# Mutating a nanobody against an SCP2 domain-containing protein

The target is an SCP2 domain-containing protein from unclassified Alphaproteobacteria.

Target sequence: MDKMSHVITHCIEQLPGLVNGNPQLVWRGRFLNTTFLMKIDSRPYYVTIKEGRIEDIQSGPALLRSWSFAVKASTQAWLKHWETFPEPGWHDIFSMAKTGQASIEGDLHPLMANLRYVKEVLAAPRAMIGG

Starting nanobody, numbered sequentially along the chain: QVQLVESGGGLVQAGGSLRLSCAASRRDPDIVTMAWFRQAPGKEREFVAKINLLVDRPTYGDSVKGRFTISRDKGKNTVYLQMDSLKPEDTAVYYCAAFRLRYPYTDGERYGYWGQGTQVTVSS

The two are predicted to dock like this:
């Protein structure tokens, strides 16, 4: 497993702990109950949120899982997003979408209603990568 | 355990150049950053440069911007510091450091590997 794949795998494994162990973040997402898709190149991750806590993350065939909205990007795009101080255009998923580095799809109501929460969840690996 | 070994230090005239190397003794897939720090006698350790190994993005301390270049060899666990336009105030022991992924539930959060240092002396 190369370094980039290793880092991605371990960041996703720790994502429930990063989110659920942060009471302010859980409270911010307290009204969100959904499953969203986080896709890293061809690797889908179905993140189930219940009242601001990550209940489950599943990887597997996309045909077996439903989701409300998706945020999709390449491995490199996600790794740039996870720098402690990302460059302009990489710090925000909508800026990444505007430049074609990410796509945001599906029912956007739960995303927009909980925007700060979802952005913080998607950026949580910054705490692991550091520096 | 990973050991970091610096090399390439020495004595050089002001205006000259040196290239430091830092070799890691083995691969550690959790290492995501490698960096150079320096410490002059009687002074606190100063950040010099770092490189994010995931995206190959360098960052420099203000005192060395434009004069120093950090790089790495992907095929060898080695990072380099090219030091140009050296000044007497660059005289210090230079340390290589490597920093691992910070897992939220382990004591590994404080893992930084440090080399023994290599002396750089810049004479006027």

Every structure and effect described here is computed, and none has been confirmed by experiment.

## Round 1: P29G/R102S

For P29G/R102S, the predicted change in binding is a large decrease, so the starting design remains the parent sequence. In CDR1, Pro29 rests against the target's His6, which glycine hardly reaches. In CDR3, Ser102 keeps the packing and main-chain hydrogen bond that Arg102 makes with target Met128, but the binder's Tyr105 loses its bond to the backbone of target Gly17. Glycine may also loosen CDR1, though the two mutations cannot be separated here.

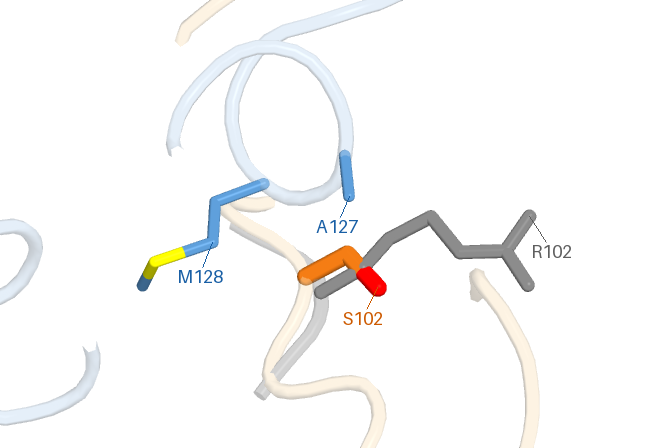
R102S beside target Ala127 and Met128, with the old side chain in gray, the new one in orange and target residues in blue. The close-ups each come from a single predicted structure, whose polar contacts are dashed; a bond that most other predictions lack is treated as absent in the text.

## Round 2: V32I

V32I seems to hurt predicted binding and is dropped. Val32 in CDR1 only grazes the target's Val7 and Ile129, and the larger isoleucine does pack against Ile129. However, the binder's Val55 and Arg57 both stop packing on target Glu83. The extra methyl group may shift the nanobody enough to trade one contact for others in CDR2.

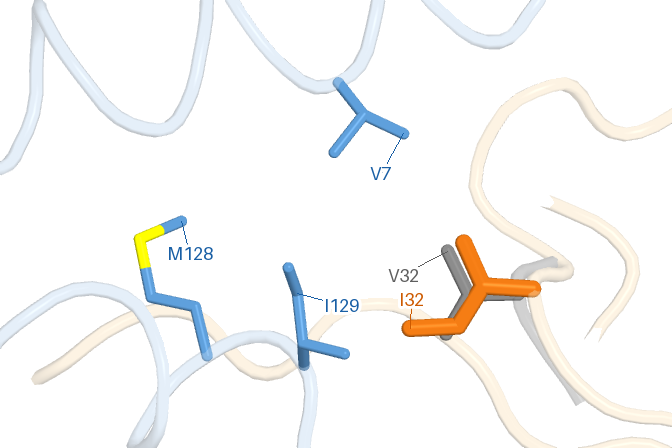
V32I with target Val7, Met128 and Ile129.

## Round 3: R102M/Y103H

With R102M/Y103H, the binder is predicted to grip the target less well, and the parent sequence stands. Tyr103 in CDR3 hydrogen-bonds to the target's His10 and lies against His10, Gln14 and Met128; the shorter histidine merely brushes His10. Met102 preserves arginine's contacts with target Met128. Lost reach at 103 is a plausible cost, but the pair does not establish it.

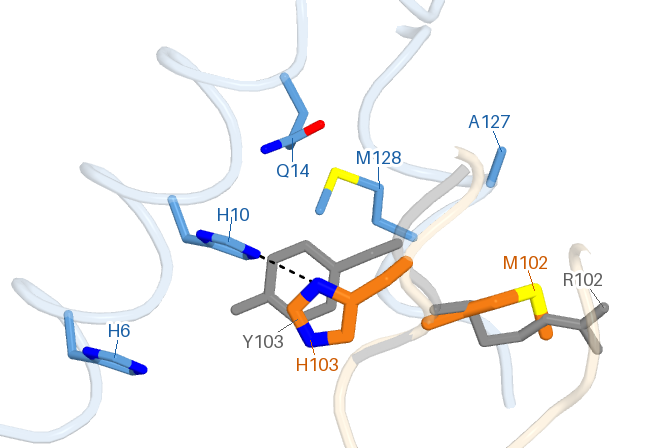
R102M/Y103H with target His6, His10, Gln14, Ala127 and Met128.

## Round 4: R102M

For R102M alone, the computed effect on binding is a decrease, so arginine stays. Methionine again keeps the packing and main-chain bond with target Met128, while the binder's Tyr105 exchanges its hydrogen bond to target Gly17 for packing on Leu18. These small differences do not clearly explain the result. This mutation could, however, account for the loss in round 3 without any contribution from Y103H.

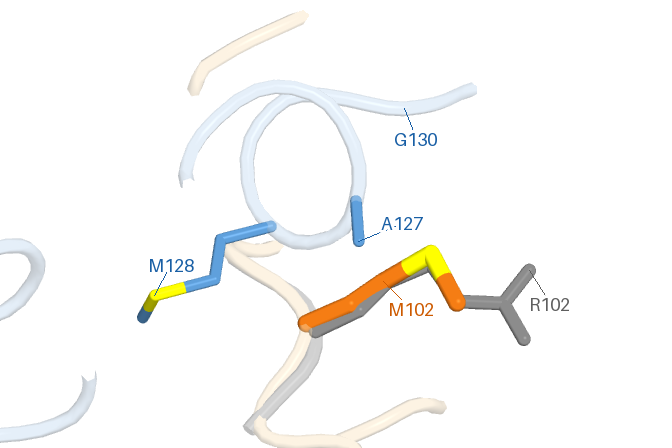
R102M with target Ala127, Met128 and Gly130.

## Round 5: L54V

L54V appears to hurt modelled binding badly and is discarded. Leu54 in CDR2 sits among the target's Lys3, Val7, Leu79 and Ile129, and its backbone hydrogen-bonds to Gln76. Valine picks up target Met4 but loses Ile129 and the Gln76 bond. The binder's Asp28, Val55 and Leu101 also give up contacts. This largely hydrophobic pocket probably needs leucine's length to seat the surrounding loops.

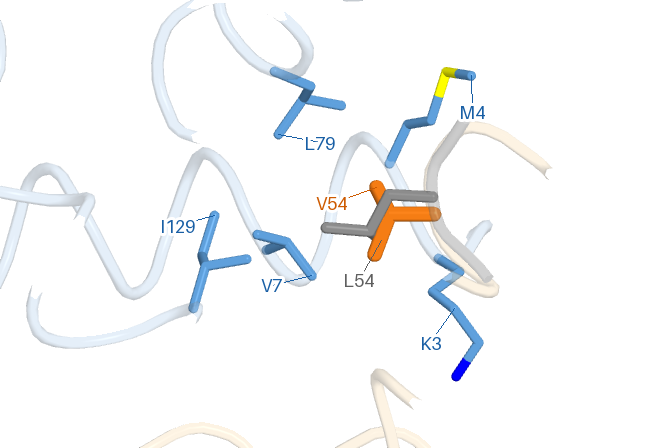
L54V among target Lys3, Met4, Val7, Leu79 and Ile129.

## Round 6: I31N/N52D

With I31N/N52D, the expected grip on the target is far weaker, and neither mutation is kept. Ile31 in CDR1 makes a backbone hydrogen bond to target Lys3, while Asn52 in CDR2 lies at the edge of target Glu83. The variant cannot be placed reliably, so its contacts are unknown. Aspartate could repel Glu83, or asparagine could remove hydrophobic support from CDR1.

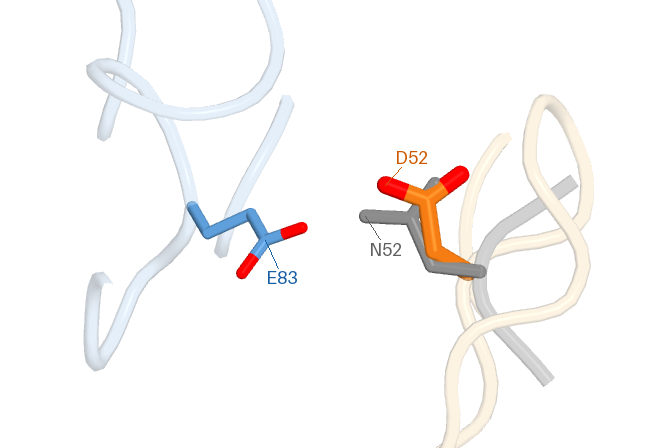
N52D near target Glu83.

## Round 7: R100S

The predicted result of R100S is a steep fall in binding, leaving the parent sequence unchanged. Arg100 in CDR3 makes only glancing contact with target Met128, yet the serine variant has no dependable binding mode. Direct contacts do not explain this; the arginine may help shape CDR3.

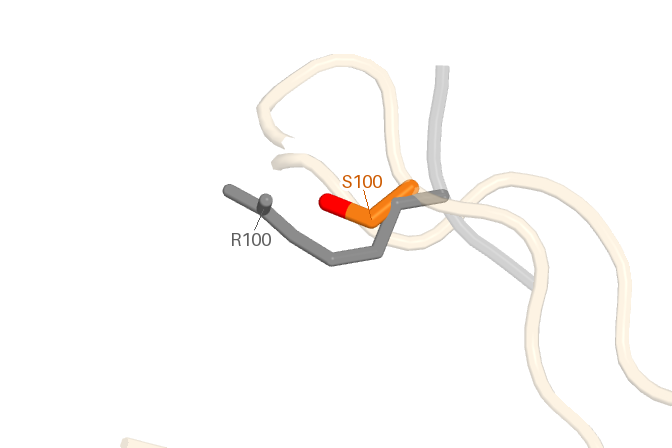
R100S, with no target residue close enough to be drawn.

## Round 8: V32E/R57M

V32E/R57M seems very damaging to predicted binding and is set aside. Arg57 in CDR2 forms a salt bridge with target Glu83, packs on Glu83 and Glu87, and hydrogen-bonds to the Phe85 backbone. Methionine cannot replace those polar interactions, while Glu32 would bring a charge near the target's hydrophobic Val7 and Ile129. Either could explain why no convincing complex emerges.

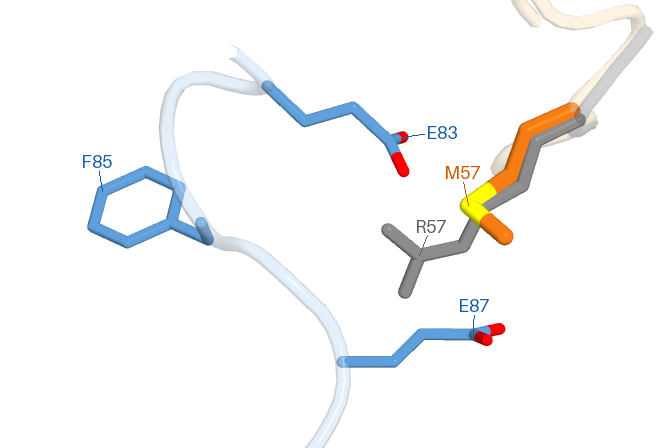
R57M laid onto the earlier design's pose, with target Glu83, Phe85 and Glu87.

## Round 9: I31P/L101F

With I31P/L101F, the binder holds the target far less well in the prediction, and the parent sequence is retained. The new pose is too uncertain to interpret. Proline lacks an amide hydrogen and restricts the backbone where Ile31 bonds to target Lys3. Leu101 in CDR3 fits against target Val7, Met128 and Ile129, where a rigid phenyl ring may be too bulky.

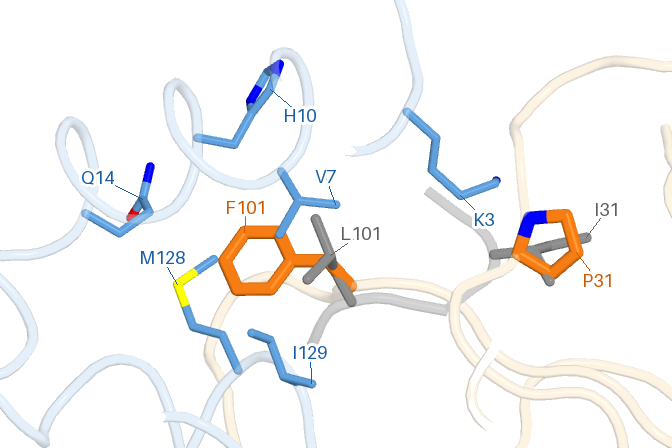
I31P/L101F laid onto the earlier design's pose, with target Lys3, Val7, His10, Met128 and Ile129.

## Round 10: D30K

For D30K, the modelled change in binding is a large decrease, so aspartate stays. Asp30 in CDR1 hydrogen-bonds to target His6, and the lysine variant finds no reliable placement. A long, positive side chain is probably a poor substitute for a short hydrogen-bond acceptor beside a helix bearing the target's Lys3, His6 and His10.

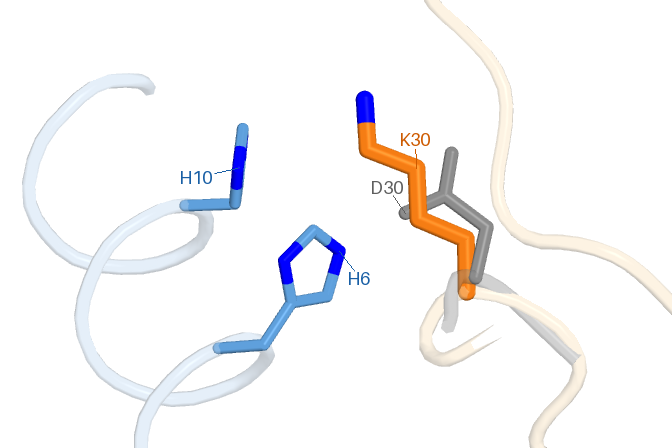
D30K laid onto the earlier design's pose, with target His6 and His10.

## Round 11: R57K/R102L

R57K/R102L looks harmful to predicted binding and is not carried forward. Lys57 forms salt bridges with target Glu83 and Glu87, but lacks arginine's packing on Glu83 and its bond to the Phe85 backbone. Leu102 keeps the contacts with target Met128, while the binder's Leu101 comes off target Val7. Charge alone may not suffice at 57, although round 4 shows that replacing Arg102 can be costly by itself.

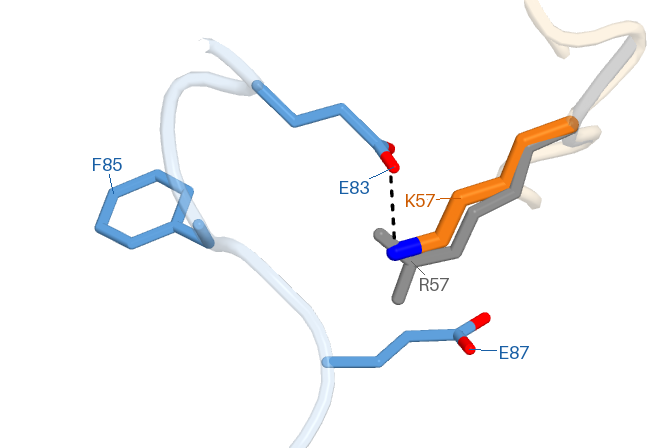
R57K with target Glu83, Phe85 and Glu87.

## Round 12: P29L/Y103R

With P29L/Y103R, the binder is predicted to grip the target better, and this becomes the parent sequence. Leu29 keeps proline's contact with target His6 and extends to Lys3. Arg103 retains tyrosine's hydrogen bond to target His10 and its packing on His10 and Gln14, but gives up Met128. The binder's Leu101 also loses target Ile129, and Tyr105 its bond to target Gly17. Broader packing in CDR1 is a plausible source of the gain, but neither mutation is tested alone.

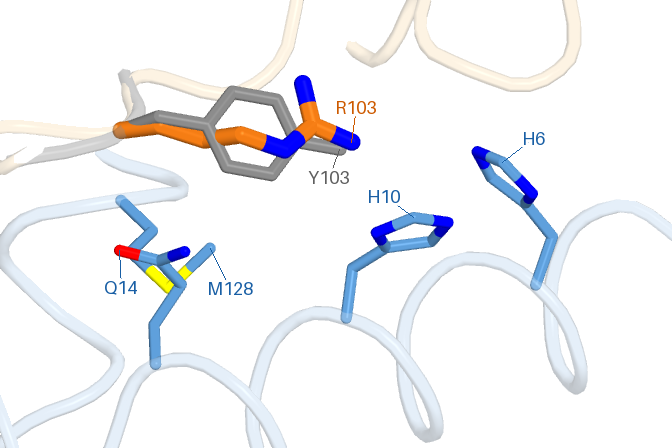
Y103R with target His6, His10, Gln14 and Met128.

## Round 13: L101W/R102I

The computed consequence of L101W/R102I is a sharp drop in binding, so the round 12 design stays. In that design, Leu101 packs on target Val7 and Met128, and Arg102 pairs its backbone with that of Met128. The variant yields no trustworthy complex. As in round 9, an aromatic ring at 101 may crowd the site, but the loss of Arg102 confounds that reading.

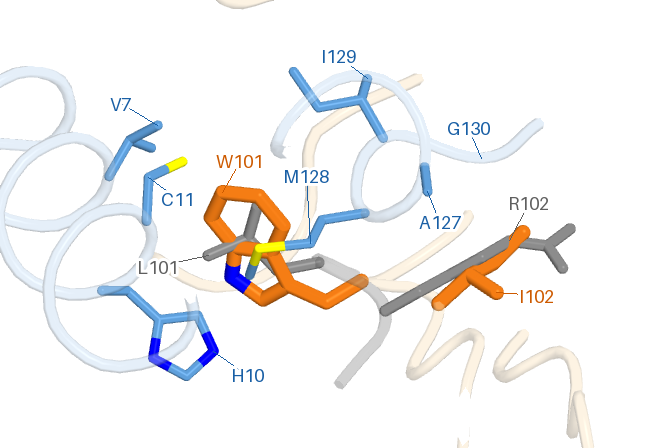
L101W/R102I with target Val7, His10, Cys11, Met128 and Ile129.

## Round 14: L54P/Y105G

L54P/Y105G seems to undermine predicted binding severely and is rejected. Proline would shorten the side chain in Leu54's pocket and constrain the backbone that bonds to target Gln76. Glycine removes the CDR3 ring that covers target Gly17, Leu18 and Gly21. With no credible pose and two packing side chains gone, the cost cannot be divided between them.

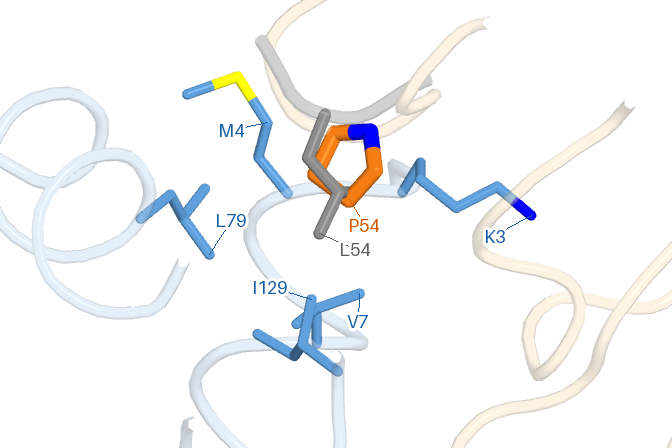
L54P among target Lys3, Met4, Val7, Leu79 and Ile129.

## Round 15: V55T

With V55T, the modelled grip on the target is about the same, and the parent sequence keeps valine. Threonine has a similar shape, preserves this CDR2 position's packing on target Leu79, Lys80 and Glu83, and adds a hydrogen bond to Glu83. The binder's Leu101 also regains target Ile129. The new bond may only repay the cost of stripping water from the hydroxyl.

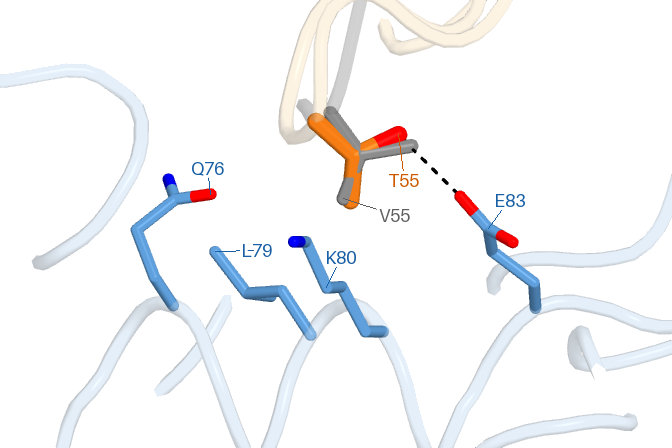
V55T with target Gln76, Leu79, Lys80 and Glu83.

## Round 16: P104T

For P104T, the predicted change in binding is an increase, and the mutation joins the parent sequence. Pro104 in CDR3 packs on target Leu18, whereas threonine only skims Gln14 and Met128. The gains lie next door: the binder's Leu101 now packs on target His10 and Ile129, and the backbone of its Arg102 bonds to His10. Arg103 loses its earlier hydrogen bond to target His10 and its packing on Gln14. Removing the proline ring probably lets the loop settle into a better overall fit.

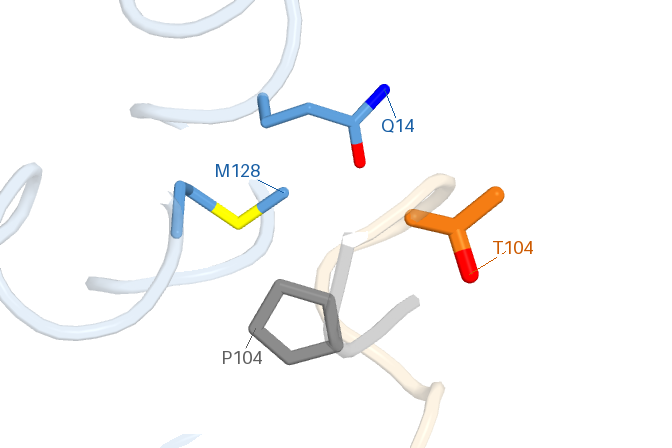
P104T with target Gln14 and Met128, the old binder laid onto the new pose.

## Round 17: D28Q/R102T

D28Q/R102T appears to hurt predicted binding greatly, so the round 16 design stands. Gln28 in CDR1 keeps aspartate's backbone bond to target Lys3. Thr102 keeps the main-chain bonds to target His10 and Met128, but replaces arginine's bond to the Ala127 backbone with one to the Met128 backbone. The binder's Asp30 loses its bond to target His6, and Arg110 its bond to target Ile129, although Arg57 gains a salt bridge with target Glu87. Both CDR1 and CDR3 seem disturbed, and either mutation could be responsible.

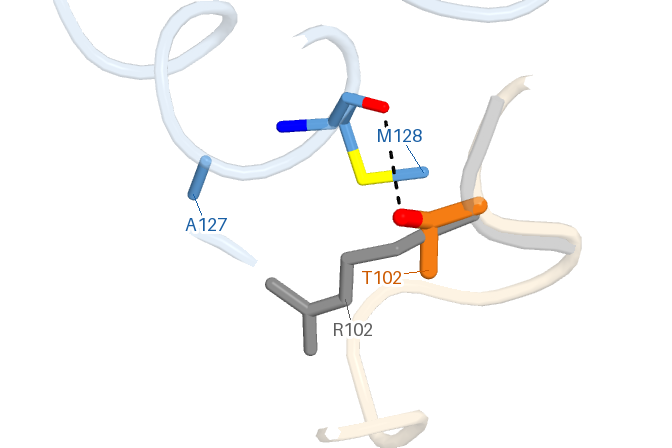
R102T with target Ala127 and Met128.

## The final design

The best design carries P29L/Y103R/P104T. It has a confidently modelled interface and is predicted to bind better than the starting nanobody.

Final sequence: QVQLVESGGGLVQAGGSLRLSCAASRRDLDIVTMAWFRQAPGKEREFVAKINLLVDRPTYGDSVKGRFTISRDKGKNTVYLQMDSLKPEDTAVYYCAAFRLRRTYTDGERYGYWGQGTQVTVSS

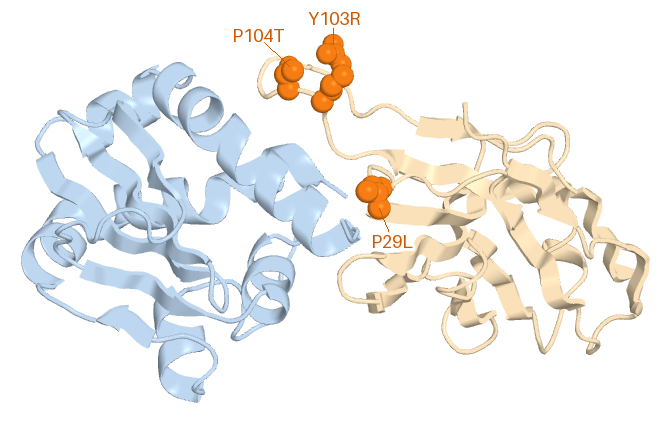
The whole final complex, with the target in pale blue, the binder in pale orange and the side chains that differ from the start as orange spheres.

## What this target wants from a binder

The predictions favor aliphatic side chains of the appropriate size on the target's hydrophobic patch around Val7, Leu79, Met128 and Ile129. The binder's Leu54 and Leu101 cover it, with Val55 or threonine at its rim. Shortening Leu54 or enlarging Val32 is unfavorable, and aromatic residues at 101 appear only in poorly placed double mutants.

Around that patch, the predictions favor specific polar partners. The binder's Asp30 bonds to target His6, with Leu29 packing alongside, and reversing its charge is strongly disfavored. The binder's Arg57 meets the acidic loop carrying target Glu83 and Glu87, though its replacements are tested only in pairs.

In CDR3, they favor keeping Arg100, despite its minimal contact, and Arg102, which in the final design bonds to the backbone of target Ala127 and Met128. Every variant lacking either arginine fares worse. Position 103 accommodates arginine in combination with Leu29, threonine is preferred to proline at 104, and Tyr105 supplies a flat ring over target Gly17 and Leu18. Avoid judging a mutation by its own new contacts, since the predicted outcome often seems to depend on how the rest of the interface settles.